Designing a minibinder against single-stranded DNA-binding protein

The target is single-stranded DNA-binding protein: MNKILIIGNLGSDPEMRYTPSGSSVTSFTVATNRRYRTSDGENREETEWFRISAWNRLAETCNQYLQRGSKVYVEGRLTTRTYVGNDGQTRVSLDVNASEVRFIDSRNASSSGPSSAGSDSNFSQQPGSFGEEETSEVEDDLPW

The starting binder is: SNYFSAEEIEFYKDLFSRNKPDLEEYIAELRRRAEAGDEEAAAELRKEEENYAGMEAFIADLDALQ

Structure prediction before any mutation:
């Protein structure tokens, strides 16, 4: 048994699918970023991609409230899967069967730090500057 | 609209199949702890049972499409 807890940003809009009987699944990707310095002083940045599957009521909630760039907390179970890509290369998929997803309002998580998002220097009043695609890292930059 | 490719069906069925034994074991453990008065286990049990039931219903529907 395992449990994984991740915080990151959606890499794509959620995609919801229904069966004829009305059961549903929503899938999306989440990126986690980690920055640290090696003992040799080298700066490293690691991004891990997770594929999230959420079911029925959770699927509906995810599809309704999330979009590309949304910051989320995901709790679930991790299953790793290896597969051969179209180029014949072996690849790894980090699949999460979500039991809980909570979206994190960047305004609630913010010190309102003007640099929290890449477009949010002290423009922080501009909603269009939520280009979270580049800013997913600021508050999530871990102290290590 | 509601069409699933064979690849999508295989993906979700495989995901459920690989998770099912561990989920059932986890739910059984949560049930034992909840019966012993563990309130956190009881709350987790409701969440995990609901998620499992949703997965199971979805997979059963996919089986009916084939």
């Amino acid at each position: 048994m395992n449990k994984i807890l991740i915080i990151g940003n959606l890499g794509s809009d959620p995609e919801m699918r229904y069966t004829p009987s009305g059961s549903s699944v929503t899938s999306f990707t989440v990126a986690t970023n980690r920055r640290y310095r090696t003992s040799d002083g080298e700066n490293r940045e690691e991004t891990e991609w997770f594929r999230i599957s959420a079911w029925n009521r959770l699927a509906e909630t995810c599809n309704q409230y999330l979009q590309r760039g949304s910051k989320v907390y995901v709790e679930g179970r991790l299953t790793t899967r290896t597969y051969v890509g179209n180029d014949g290369q072996t690849r790894v998929s980090l699949d999460v069967n979500a039991s809980e997803v909570r979206f994190i309002d960047s305004r609630n998580a913010s010190s309102s730090g003007p640099s929290s998002a890449g477009s949010d220097s002290n423009f922080s009043q501009q909603p269009g500057s939520f280009g979270e695609e580049e800013t997913s890292e600021v508050e999530d930059d871990l102290p290590w | 609209s509601n069409y699933f490719s064979a690849e999508e069906i295989e993906f979700y069925k495989d995901l459920f199949s690989r998770n099912k034994p561990d989920l059932e074991e986890y739910i059984a453990e949560l049930r034992r702890r909840a019966e012993a008065g563990d309130e956190e286990a009881a709350a987790e049990l409701r969440k995990e049972e609901e998620n499992y039931a949703g997965m199971e219903a979805f997979i059963a529907d996919l089986d009916a499409l084939q």

All structures and changes in binding described here are computed predictions, not measurements.

1. R18W+D22E replaces binder R18, which lies against target T79 and hydrogen-bonds to the T80 backbone, and binder D22, which touches target M1. With these replacements, the target is predicted to find the binder a looser partner. W18 still meets T79, and E22 forms a salt bridge with target R77. Losing arginine's polar contact may outweigh that gain, and the starting design stays.

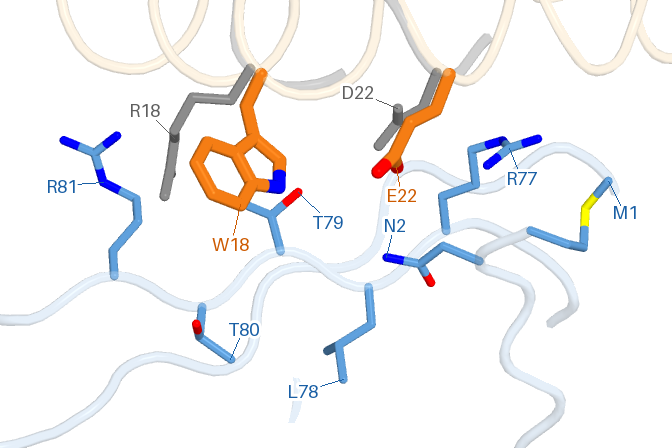
R18W+D22E near target M1, R77, T79 and T80, with old side chains gray, new ones orange and target residues blue. Dashes in these pictures mark polar contacts in a single prediction; a bond that most other predictions lack is treated as absent in the text.

2. Y3H+E48N changes binder Y3, whose backbone hydrogen-bonds to target R17, and binder E48, which bonds to target S99 but sits near the acidic target E75. Versus the starting design, this variant is predicted to bind better. H3 and N48 only graze R17 and S99, while binder N19 switches its hydrogen bond from target T79 to N97, and binder N51 gains bonds to target N97 and the A98 backbone. Relief of charge repulsion may help, though neither replacement is tested alone. Both are carried forward.

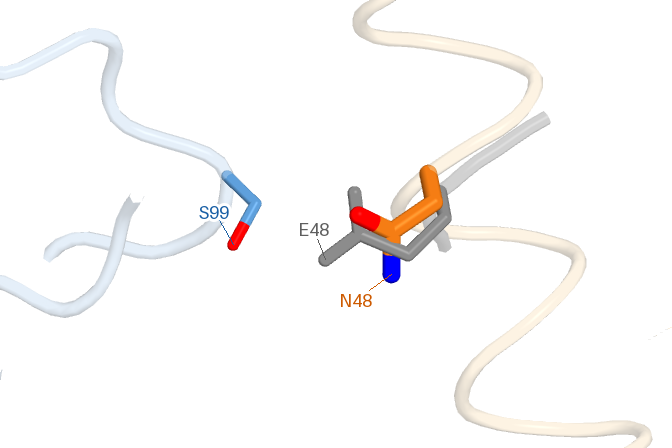
E48N beside target S99.

3. R18G+E44Q alters two charged binder residues: R18, now also salt-bridged to target D95, and E44, which pairs with target K3 near target E75. The predicted call is much worse. G18 has no steady contact, Q44 merely brushes target E100, and binder K47 loses its bridge to E75. Lost charge pairs probably contribute, and glycine may also destabilize the first helix.

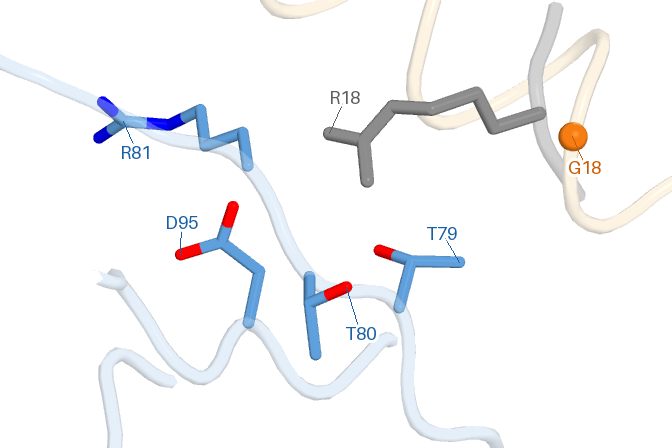
R18G with target T79, T80, R81 and D95.

4. S1Y+N2L changes the binder's opening loop, where S1 lightly touches target R17 and Y18, and N2 grazes Y18. Per the model, the pair probably impairs recognition of the target. Y1 finds no lasting partner, and L2 only skims target M16 and R17. Such faint contacts do not explain the decline.

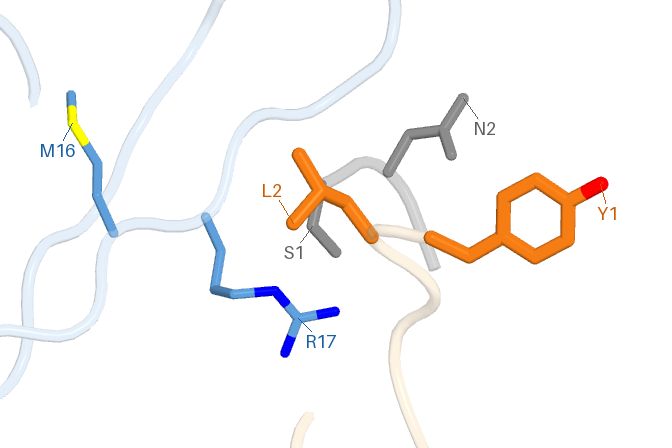
S1Y+N2L near target M16 and R17, with the old binder overlaid on the new pose.

5. F11Y+K47E replaces binder F11, nestled against target R51, R81 and D95, and binder K47, salt-bridged to target E75 and E100. The target is expected to find this variant a far looser partner. Y11 keeps the packing and adds a hydrogen bond to D95, but E47 loses both bridges. Reversing a charge beside acidic residues is the likelier culprit.

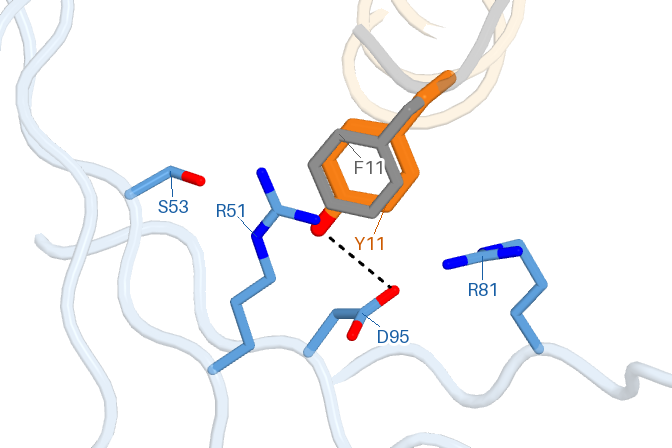
F11Y among target R51, S53, R81 and D95.

6. R18F+G54A exchanges the binder arginine that engages target T79, T80 and D95, along with a second-helix glycine that grazes target W55 and N56. Versus the best design so far, predicted binding is worse. F18 rests on T79 and A54 on N56. The added methyl contact apparently cannot repay the loss of arginine's hydrogen bond and salt bridge.

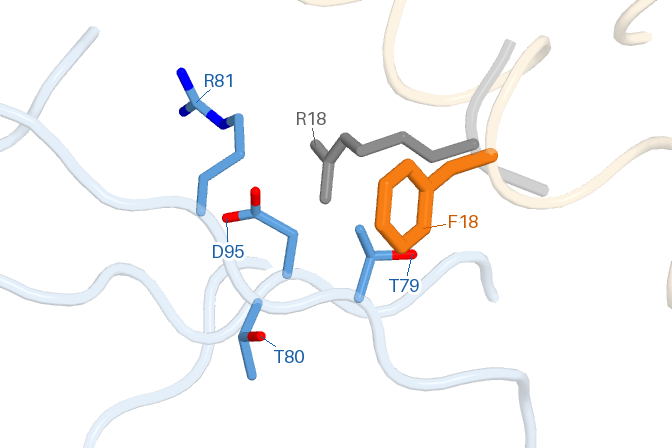
R18F with target T79, T80, R81 and D95.

7. R18E+Y26M changes that same arginine and binder Y26, which touches target M1 and hydrogen-bonds to target K3. The computed verdict is much worse. E18 retains only the packing against target T79, and M26 makes no steady contact. An acid probably suits the neighborhood of target D95 poorly, and methionine lacks tyrosine's hydrogen-bonding hydroxyl.

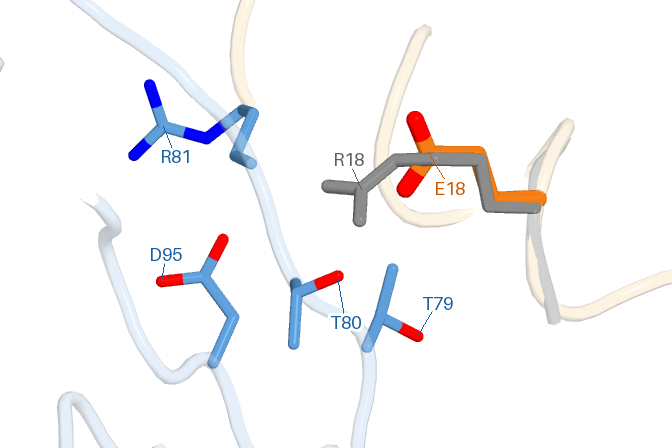
R18E with target T79, T80, R81 and D95.

8. A43Y+E50D alters two residues of the binder's second helix, neither in steady contact in the best design so far. Per the model, the pair probably enhances recognition. Y43 just reaches target E100 and D50 just reaches target R57, so the contacts offer no clear explanation. Both replacements are carried forward.

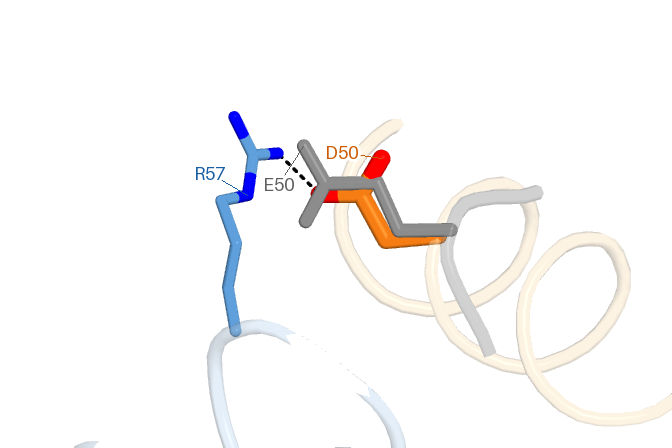
E50D beside target R57.

9. L23F+L65I replaces binder leucines that lie against target R77 and P20, respectively. The target is predicted to hold this variant far more loosely. Both new side chains keep those partners, yet binder N19 and N51 lose their hydrogen bonds to target N97. The altered shapes may shift the helices enough to disturb polar contacts elsewhere.

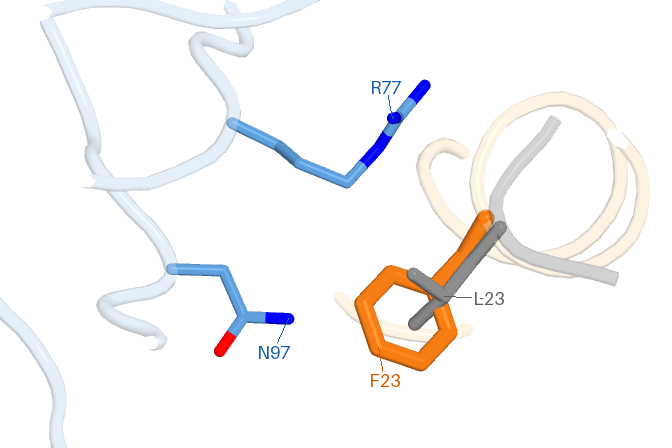
L23F with target R77 and N97.

10. F4I+F58L changes binder F4, which covers target R17, Y18 and T19, and binder F58, which spans target T19, S23, S24, V25 and W55. Against the best design so far, modelled binding is much worse. I4 retains only R17 and L58 only W55, and binder H3 loses a backbone hydrogen bond to R17. Smaller aliphatic side chains seem unable to cover these strands as the rings do.

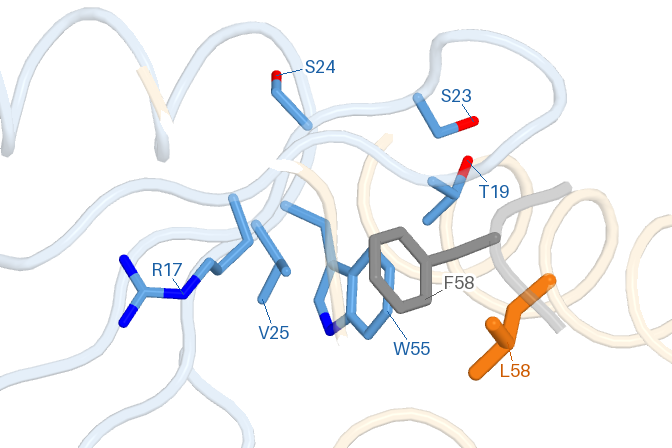
F58L with target R17, T19, S23, S24, V25 and W55.

11. D22I+N48K replaces binder residues that now only brush target R77 and S99, respectively. The predicted call is worse. I22 settles against target M1 and K48 hydrogen-bonds to S99, but binder Y26 and E44 lose their polar links to target K3. The local gains may cost more valuable interactions nearby.

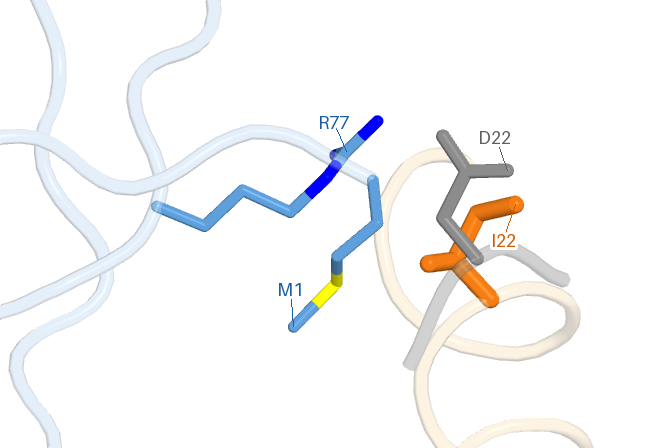
D22I with target M1 and R77.

12. F4Q+N19L exchanges the binder ring lying over target R17, Y18 and T19, and the binder asparagine hydrogen-bonded to target N97. The model suggests greatly impaired recognition. Q4 has no stable contact, and binder H3 again loses its bond to R17. L19 touches target T79 and N97, but its side chain cannot hydrogen-bond. A loosened loop and the missing polar contact could both contribute.

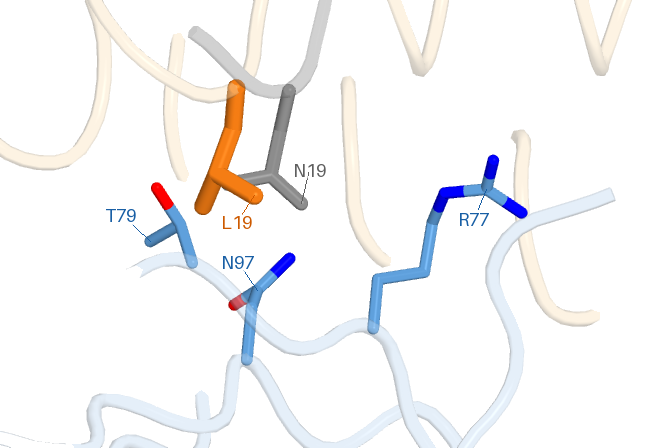
N19L with target R77, T79 and N97.

13. N19Y+Y26V changes binder N19, bonded to target N97, and binder Y26, which contacts target M1 and K3. The target is expected to find this variant a looser partner. Y19 lies against target R77, T79 and N97 and bonds to the backbone of target D95, V96 and N97, while V26 meets R77 instead of M1 and K3. Losing Y26 may outweigh these additions, though the two effects cannot be separated.

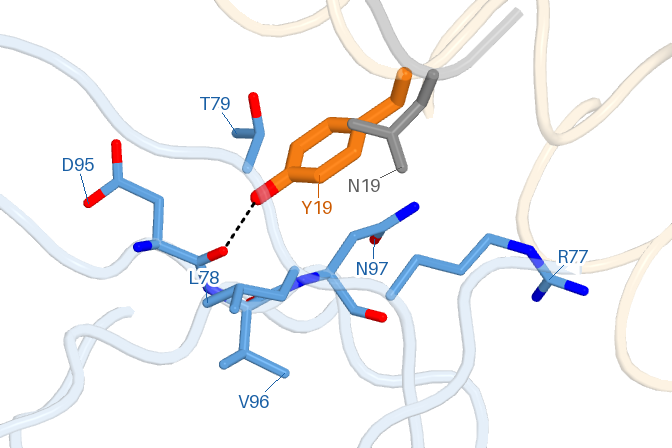
N19Y with target R77, T79, D95, V96 and N97.

14. F4E+D22K replaces binder F4, on target R17, Y18 and T19, and binder D22, lightly touching target R77. Versus the best design so far, it is predicted to bind worse. E4 holds no steady contact, K22 skims target M1 and R77, and the backbone bond from binder H3 to R17 disappears. As with isoleucine and glutamine, removing the ring appears to unseat the loop.

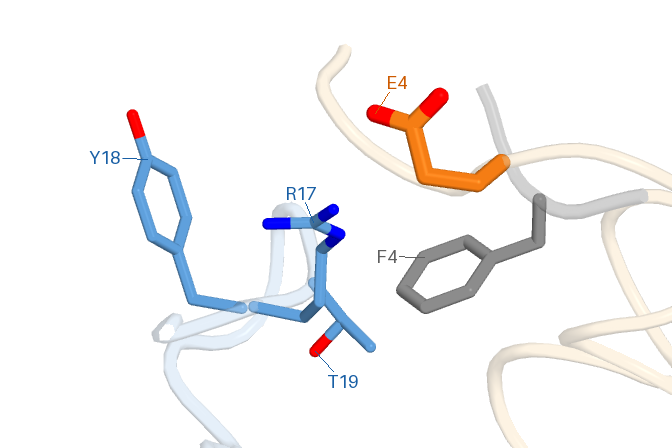
F4E with target R17, Y18 and T19.

15. N2Y+L15F alters binder N2, currently without a steady partner, and binder L15, which only just reaches target S53, W55, T79 and D95. The computed verdict is better. Y2 lies along target Y18, T19 and P20, and F15 fits against target S53, W55 and N97, although binder N19 loses its hydrogen bond to N97. Either ring, or both, may help by filling underused space. The pair is carried forward.

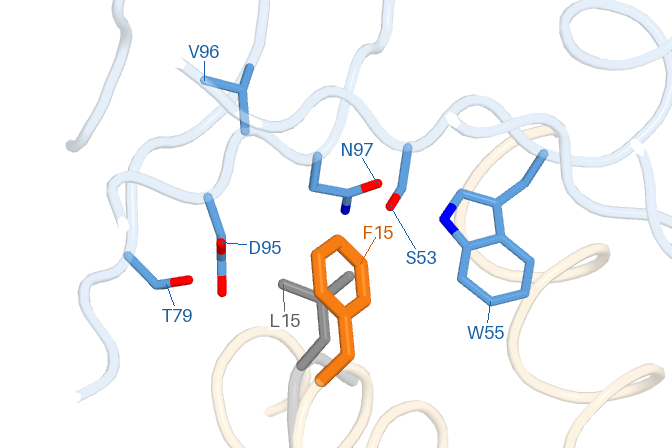
L15F with target S53, W55, T79, D95 and N97.

16. K47Y+D50Y replaces binder K47, paired with target E75 and E100, and binder D50, now hydrogen-bonded to target N56. Per the model, recognition probably suffers. Y47 only grazes target S99 and E100, while Y50 touches N56 without hydrogen bonds. Aromatic bulk seems a poor substitute for matched charges and polar groups here.

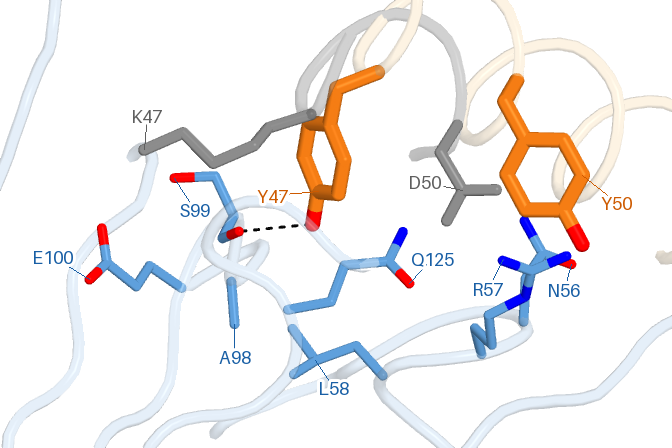
K47Y+D50Y near target N56, R57, S99 and E100.

17. N51F+G54Y changes binder N51, hydrogen-bonded to target N97 and the A98 backbone, and binder G54, which skims target W55 and N56. The target is predicted to find this variant a much looser partner. F51 rests against W55 and N97, while Y54 contacts target S23, W55 and N56 and bonds to the backbone of target S24 and N56. Despite this packing, losing N51's hydrogen bonds or crowding the second helix may be costly.

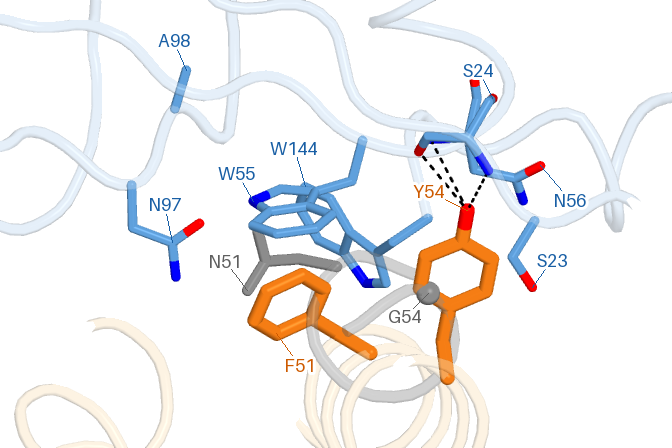
N51F+G54Y near target S23, S24, W55, N56, N97 and A98.

The best design overall combines Y3H+E48N, A43Y+E50D and N2Y+L15F, and is predicted to bind far better than the start: SYHFSAEEIEFYKDFFSRNKPDLEEYIAELRRRAEAGDEEAAYELRKNEDNYAGMEAFIADLDALQ

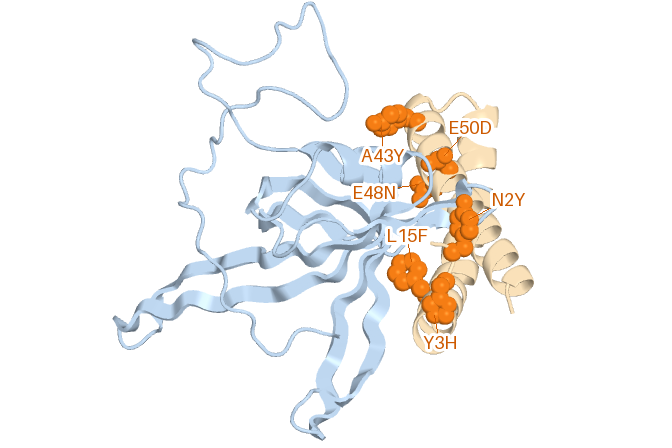
The final complex, with the target pale blue, the binder pale orange and side chains that differ from the start as orange spheres.

The predictions favor aromatic side chains over the target's strands: binder Y2 and F4 along target R17 to P20, binder F11 against target R51 and R81, and binder Y12, F15 and F58, joined by M55, around target W55. Around these, they favor matched polar partners: binder R18 with target T79 and D95, binder E44 with target K3, binder K47 with target E75 and E100, and binder N51 with target N97 and A98. The preferred binder also keeps tyrosine at 26, a neutral asparagine at 48 and aspartate at 50.

Because the replacements come in pairs, each position's role remains an inference. Still, the predictions argue against removing the rings at binder positions 4, 26 and 58, giving up the positive charges at 18 and 47, or adding bulk at the expense of the hydrogen bonds made by binder N51.